Biochemist: Which surface of tubulin-specific chaperone A does this minibinder cover?

Target: MPPPSQLAIATGAVTRLLKEEASYHKELADQEAEVKKLEDSIRNGGGDGDDNAEFMLKQNKTAVEQTKAVFGPLKDRIAAAVTKLEDQISLAEEAGGSEDLQNAKDVLGQARAKA

Starting binder: SIEEMIKIVEEAAEELRKNPTHDNKFETRQAIRKLVKLIMHGGSGPSDDLKEVIEKLKEILEKLFAADDPSEVLKELMETLERAKEVLERDSQ

Predicted complex (target, then binder):
């Protein structure tokens, strides 16, 4: 099997980062729903002094903050990967094209649409 | 099961140790998150010793996110996973 082109490598890097971003958004939504569920349970008289419920609420709130903190650095990494992809697309066009070029352009469009 | 999830975390950690890419770090962190969820939602809740394991795993998640070189954090992870196995076996008696 021939090694992947630099264009294909740059395309894959963007694809994987977009997938990571979507995964973190889903995780955040799940974590926030769990926090609300625990808060409601505690408020509705689930309190017989249960230390586990308070522990779980604290852990889920911490998880929300940890997940929120990843988006800034992830956005920066995506921007850098997109710049590299743009450069590789330009090089491939100057070289007369590439079999990877259409997929690279599709992925660039996906990244720009989410920006 | 929790035991199966521990194996998945161990496998992901080994791949990250061999090849410390961003992708392998992401997969390892996600596996650790899933393990914590399983432990927290198991049965009647975690024992005090198991709560300490959960706290340590959450510290490891933070360190792993920040670390350029995961080597020491992964050593901490493996030690913590061994303790988790010990506590879980004890608590099931």

Structural biologist: A helical face mixing charged, polar and hydrophobic side chains, met by the binder's second and third helices and their connecting loop. All structures and binding effects here are computed, not measured.

Biochemist: Call the best design so far the reference. If it swaps leucine 61 to tryptophan, which way does binding move?

Structural biologist: Leu61, on helix 3, only grazes target Gln66. Predicted binding rises, making this variant the reference. Tryptophan rests against target Gln66 and Val70, probably filling space that leucine cannot.

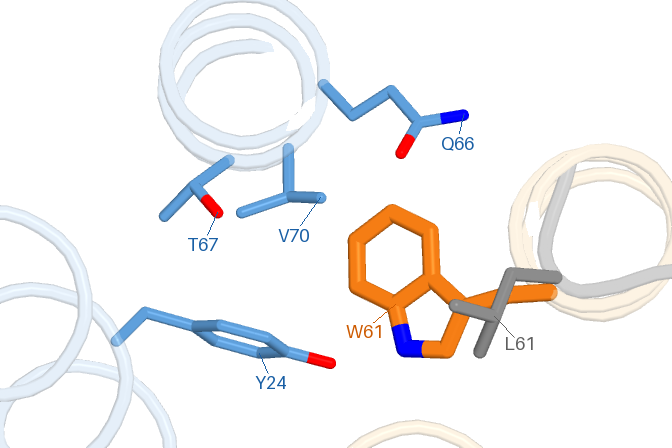
Leucine 61 (gray) to tryptophan (orange), with target Tyr24, Gln66, Thr67 and Val70 (blue). Only one of the repeated predictions is pictured each time, with dashes for its possible hydrogen bonds; some don't hold up in repeat predictions, and the text doesn't count them.

Biochemist: Is the phenylalanine 26 to glutamate variant worse than the reference?

Structural biologist: Phe26, on helix 2, lies against target Glu20 and Tyr24. The prediction is far worse. Glutamate hydrogen-bonds to Tyr24, but losing the ring and placing negative charge beside Glu20 probably outweigh that.

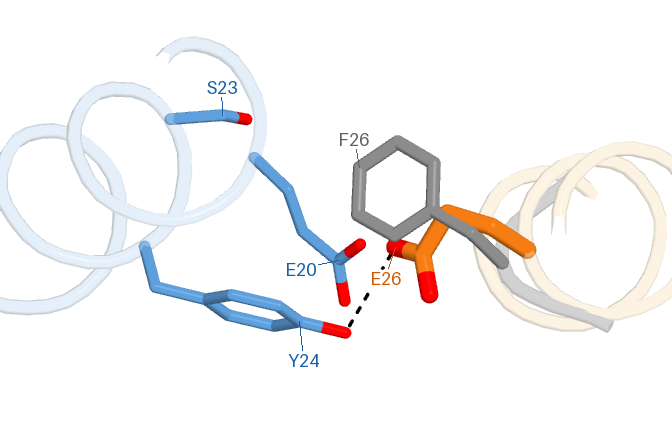
Phenylalanine 26 to glutamate, with target Glu20, Ser23 and Tyr24.

Biochemist: Does binding get worse or better with arginine 33 to leucine?

Structural biologist: Arg33, on helix 2, hydrogen-bonds to target Thr67. Much worse binding is expected, and no reliable pose emerges. Presumably the site needs a long, polar side chain.

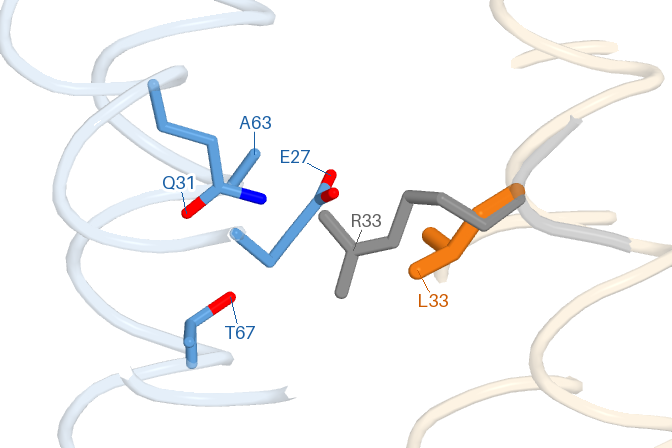
Arginine 33 to leucine, overlaid on the reference pose with target Glu27 and Thr67.

Biochemist: Suppose we swap lysine 37 to valine. Where does binding go?

Structural biologist: Lys37, on helix 2, forms a salt bridge with target Glu27. Predicted binding drops steeply, leaving the placement uncertain. Valine lacks the charge and suits helices less well; either could matter.

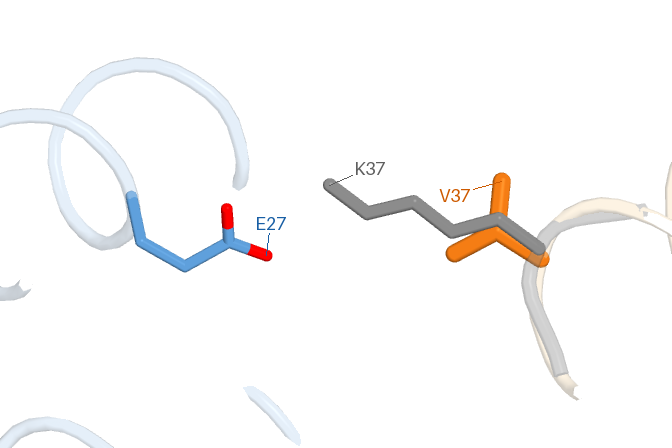
Lysine 37 to valine, overlaid on the reference pose with target Glu27.

Biochemist: Is methionine 40 to threonine worse than the reference?

Structural biologist: Met40, late in helix 2, nestles against target Met56 and Gln59. Yes, computed binding is far weaker, with no dependable pose. Threonine is probably too short and polar for that patch.

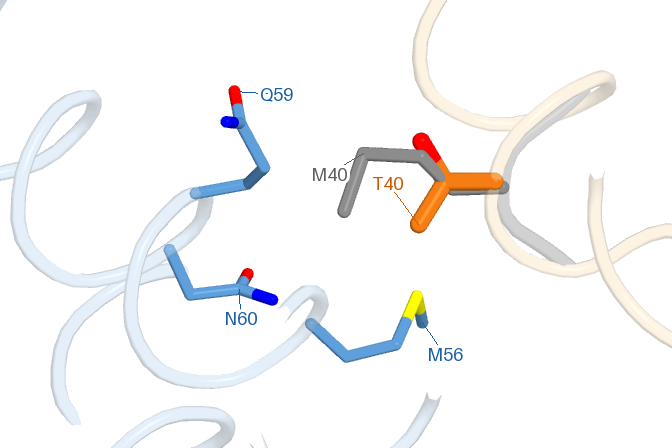
Methionine 40 to threonine, overlaid on the reference pose with target Met56 and Gln59.

Biochemist: Worse or better with lysine 37 to glycine plus methionine 40 to serine?

Structural biologist: The originals reach target Glu27, Met56 and Gln59. The variant is predicted to be much worse, and its pose is unresolved. Lost contacts or a loosened helix could be responsible, but the swaps' effects cannot be separated.

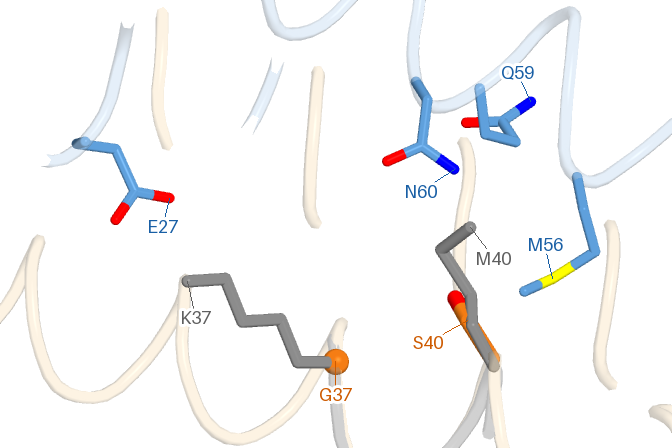
Lysine 37 to glycine and methionine 40 to serine, overlaid on the reference pose with target Glu27, Met56 and Gln59.

Biochemist: Which way would aspartate 23 to proline move binding?

Structural biologist: Asp23, early in helix 2, makes a salt bridge with target Arg16. Sharply downward, the prediction says, with no trustworthy pose. Proline removes the charge and may distort the backbone.

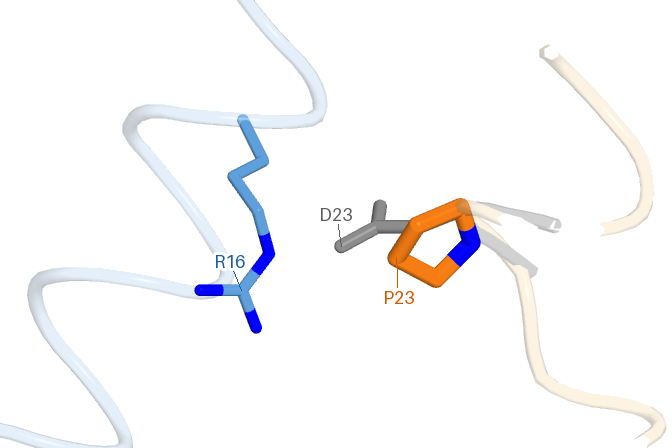
Aspartate 23 to proline, overlaid on the reference pose with target Arg16.

Biochemist: Is the neighboring swap, histidine 22 to aspartate, worse?

Structural biologist: His22 touches target Leu17 and hydrogen-bonds to target Glu20 and Arg77. No, predicted binding improves, and this becomes the reference. Aspartate merely brushes Glu20. Binder Phe65 gains contact with Arg77 and binder Lys58 bonds to target Thr62, while bonds to target Asn52 disappear. These exchanges don't clearly explain the gain.

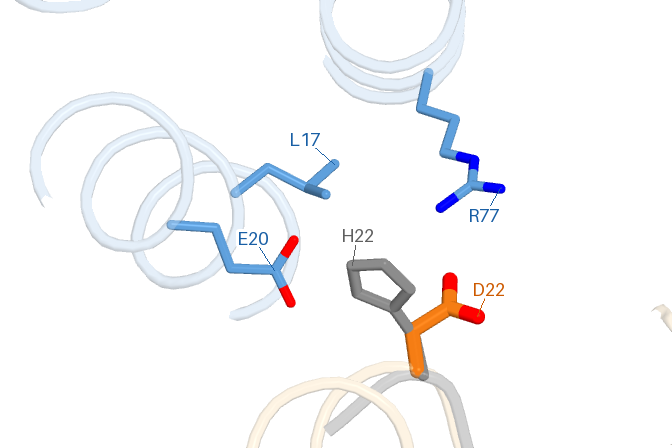
Histidine 22 to aspartate, with target Leu17, Glu20 and Arg77.

Biochemist: Do glycine 45 to alanine and phenylalanine 65 to alanine together weaken or strengthen binding?

Structural biologist: Gly45, in the loop, skims target Asn52; Phe65, on helix 3, covers target Val70, Pro73 and Arg77. Modelled binding weakens greatly, without a settled pose. Losing the ring is a plausible cause, though the loop swap may contribute.

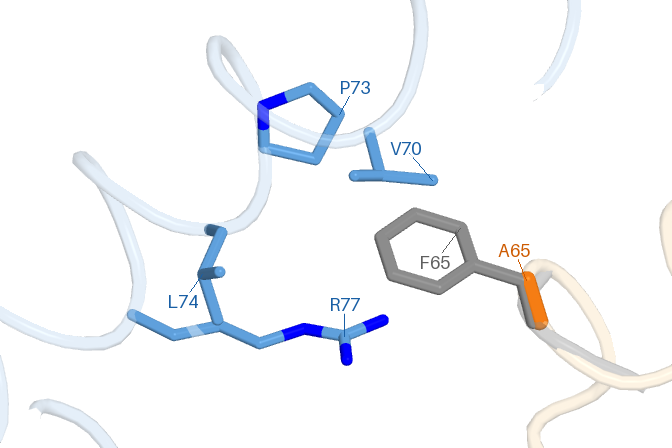
Phenylalanine 65 to alanine, overlaid on the reference pose with target Val70, Pro73 and Arg77.

Biochemist: If the reference takes arginine 29 to leucine, where does binding go?

Structural biologist: Arg29, on helix 2, hydrogen-bonds to target Tyr24. Expected binding falls a long way, and the new contacts are uncertain. Leucine's side chain cannot make that bond, which probably matters.

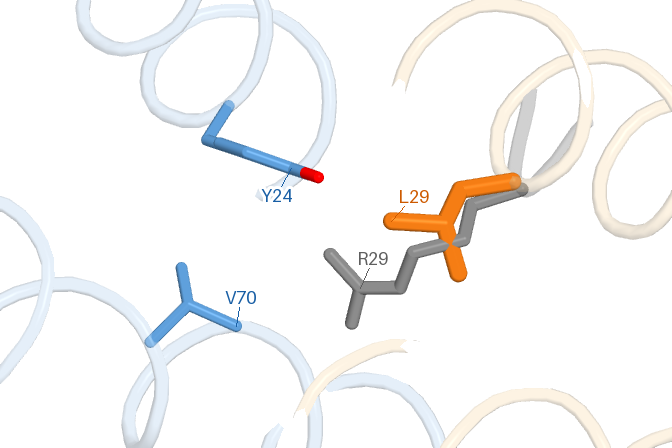
Arginine 29 to leucine, overlaid on the reference pose with target Tyr24 and Val70.

Biochemist: Is the aspartate 22 to arginine variant worse?

Structural biologist: Asp22 hardly reaches target Glu20. Yes, far worse in the prediction, which cannot place the binder reliably. A bulky positive side chain may be unwelcome near target Arg16 and Arg77.

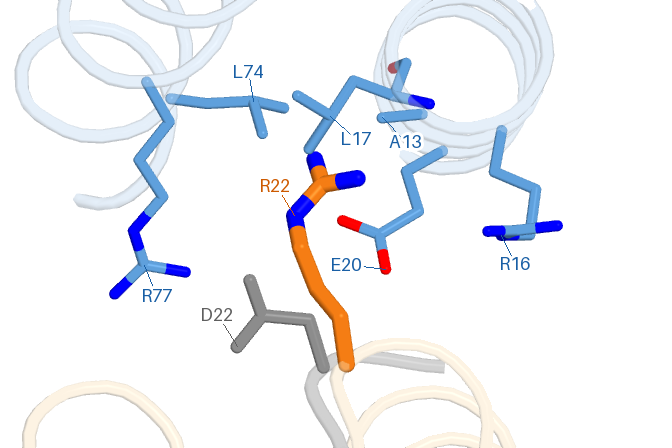
Aspartate 22 to arginine, overlaid on the reference pose with target Arg16, Glu20 and Arg77.

Biochemist: Can you tell me whether arginine 33 to glutamine helps or hurts?

Structural biologist: Here Arg33 pairs with target Glu27 and bonds to target Thr67. The swap hurts predicted binding. Glutamine still touches Glu27 but loses the salt bridge and hydrogen bond. Binder Lys37 picks up a bridge to Glu27, apparently without making up the difference.

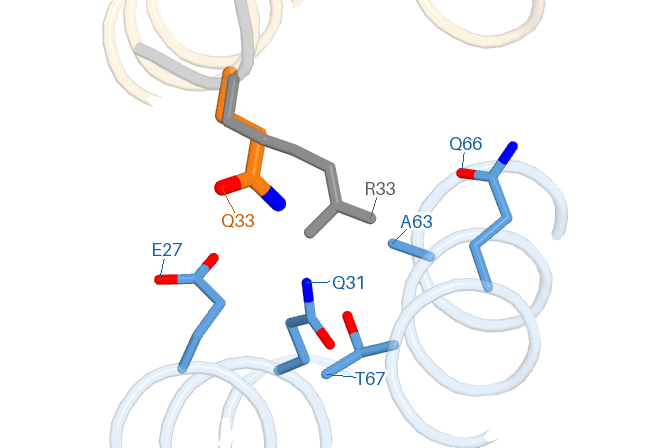
Arginine 33 to glutamine, with target Glu27, Ala63 and Thr67.

Biochemist: Where would phenylalanine 65 to histidine take binding?

Structural biologist: Phe65 still covers target Val70, Pro73 and Arg77. Steeply downward, by the computation, with no convincing pose. That largely hydrophobic patch seems to need more than a smaller, polar ring.

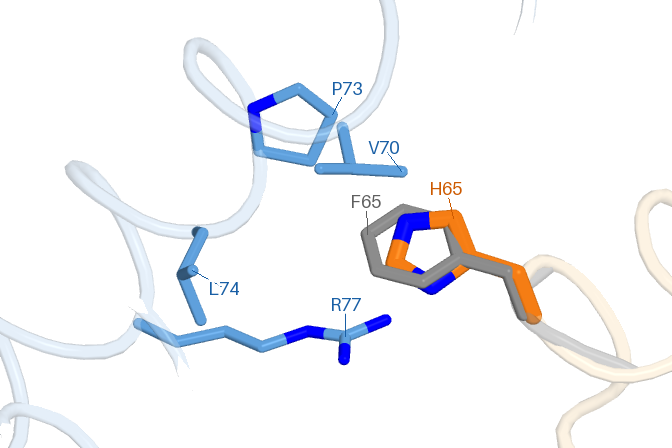
Phenylalanine 65 to histidine, overlaid on the reference pose with target Val70, Pro73 and Arg77.

Biochemist: Is lysine 51 to glycine plus glutamate 59 to aspartate worse?

Structural biologist: On helix 3, Lys51 leans on target Phe55, while Glu59 has no steady partner. Yes, predicted binding is weaker. Glycine scarcely meets Phe55, and aspartate only grazes target Gln66. Both favor helices less, so either swap could contribute.

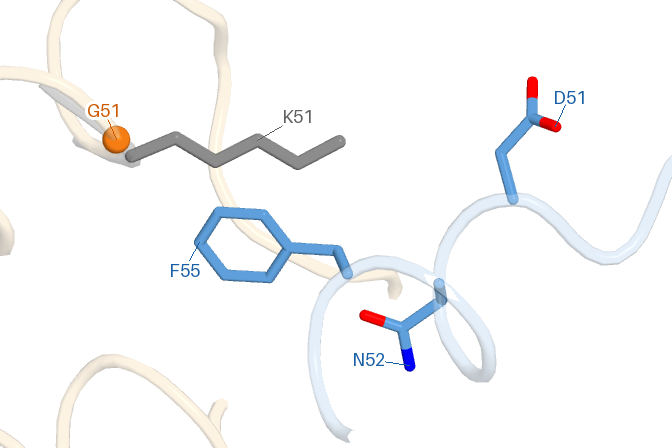
Lysine 51 to glycine, with target Asp51, Asn52 and Phe55.

Biochemist: Worse or better with aspartate 22 to histidine and lysine 58 to glutamine?

Structural biologist: Asp22 brushes target Glu20; binder Lys58, on helix 3, bonds to target Gln59, Thr62 and Gln66. Better is the prediction, so both swaps enter the reference. His22 regains its bonds to target Glu20 and Arg77, and Gln58 keeps those to Gln59 and Gln66. Only Gln58 distinguishes this from the earlier tryptophan variant, suggesting that glutamine helps, though its contacts don't show why.

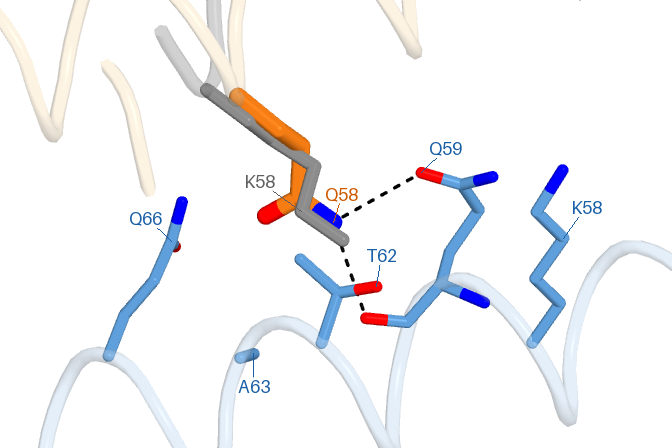
Binder lysine 58 to glutamine, with target Lys58, Gln59, Thr62 and Gln66.

Biochemist: Suppose we swap arginine 29 to glycine. Which direction then?

Structural biologist: Arg29 still bonds to target Tyr24. Computed binding goes down. Glycine makes no lasting contact, so, as with leucine, the missing bond is a likely cause.

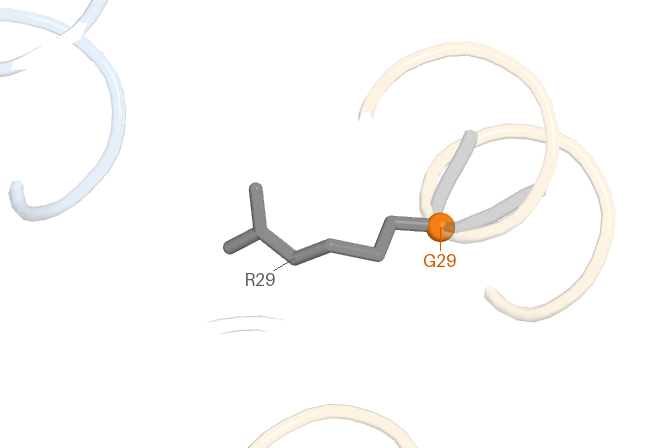
Arginine 29 to glycine, with the reference binder overlaid on the variant's pose.

Biochemist: Is histidine 22 to aspartate with phenylalanine 65 to asparagine worse?

Structural biologist: His22 holds target Glu20 and Arg77, and Phe65 sits on target Val70 and Pro73. Yes, it is predicted to be worse. Neither replacement keeps a steady contact, and the binder shifts, its Phe26 leaving target Glu20 and Tyr24 for Val70 and Pro73. That ring may be filling the vacated patch, but neither swap can take sole blame.

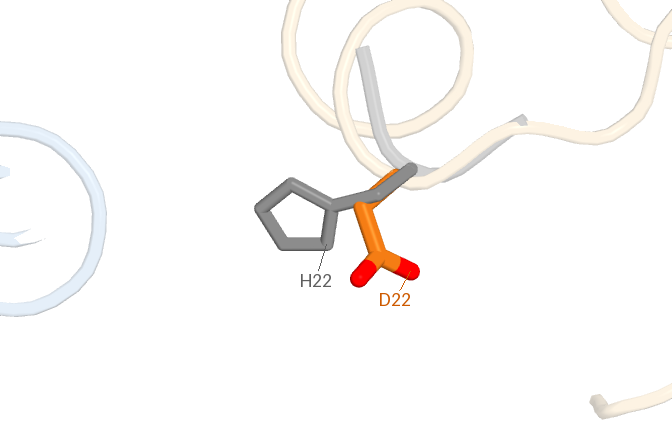
Histidine 22 to aspartate, with the reference binder overlaid on the variant's pose.

Biochemist: Does binding get worse or better with histidine 22 to glutamate?

Structural biologist: His22 bonds to both Glu20 and Arg77 on the target. Worse binding is expected. Glutamate forms a salt bridge with Arg77 but loses Glu20, perhaps because their negative charges repel.

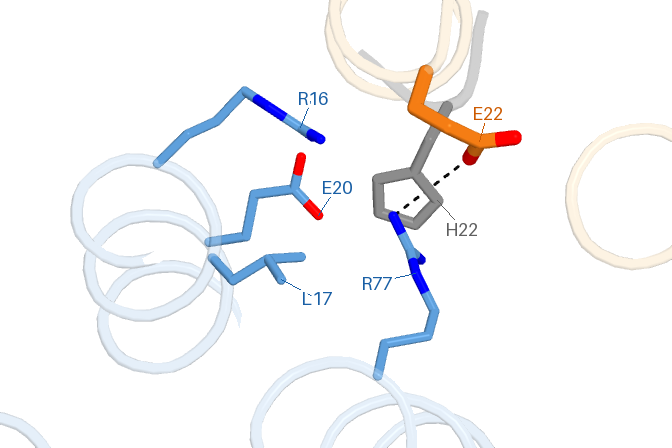
Histidine 22 to glutamate, with target Arg16, Glu20 and Arg77.

Biochemist: Which design comes out best overall?

Structural biologist: The one carrying leucine 61 to tryptophan and lysine 58 to glutamine, with His22 restored. Its predicted binding is far better than the start's, and its modelled interface is confident.

Final binder: SIEEMIKIVEEAAEELRKNPTHDNKFETRQAIRKLVKLIMHGGSGPSDDLKEVIEKLQEIWEKLFAADDPSEVLKELMETLERAKEVLERDSQ

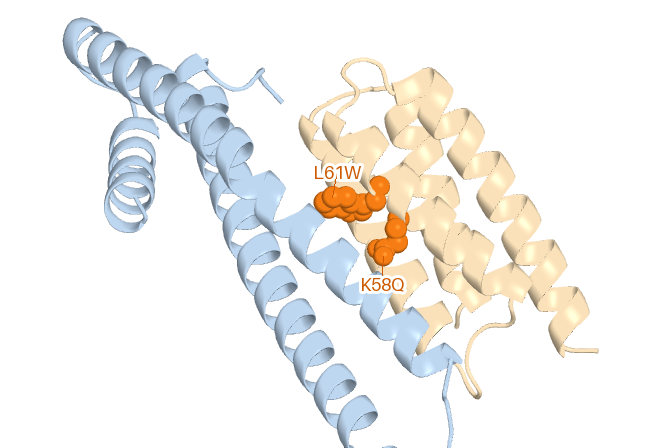
The final complex, with the target pale blue, the binder pale orange and side chains that differ from the start as orange spheres.

Biochemist: So what does this target want from a binder?

Structural biologist: The predictions favor large hydrophobic side chains along both helices: Phe26 against target Tyr24, Met40 against target Met56, Trp61 against target Gln66, and Phe65 over target Val70 and Pro73. Around them, they favor matched polar partners: Asp23 for target Arg16, Arg29 for target Tyr24, Arg33 for target Glu27 and Thr67, and Gln58 for target Gln59. Binder Lys37 is worth keeping, although its salt bridge is absent from the final model.

Binder position 22 accepts histidine, or aspartate in at least one setting, but fares worse with glutamate or arginine. Otherwise, the predictions argue against making the hydrophobic anchors small or polar, stripping the charged partners, or putting glycine or proline into the contacting helices.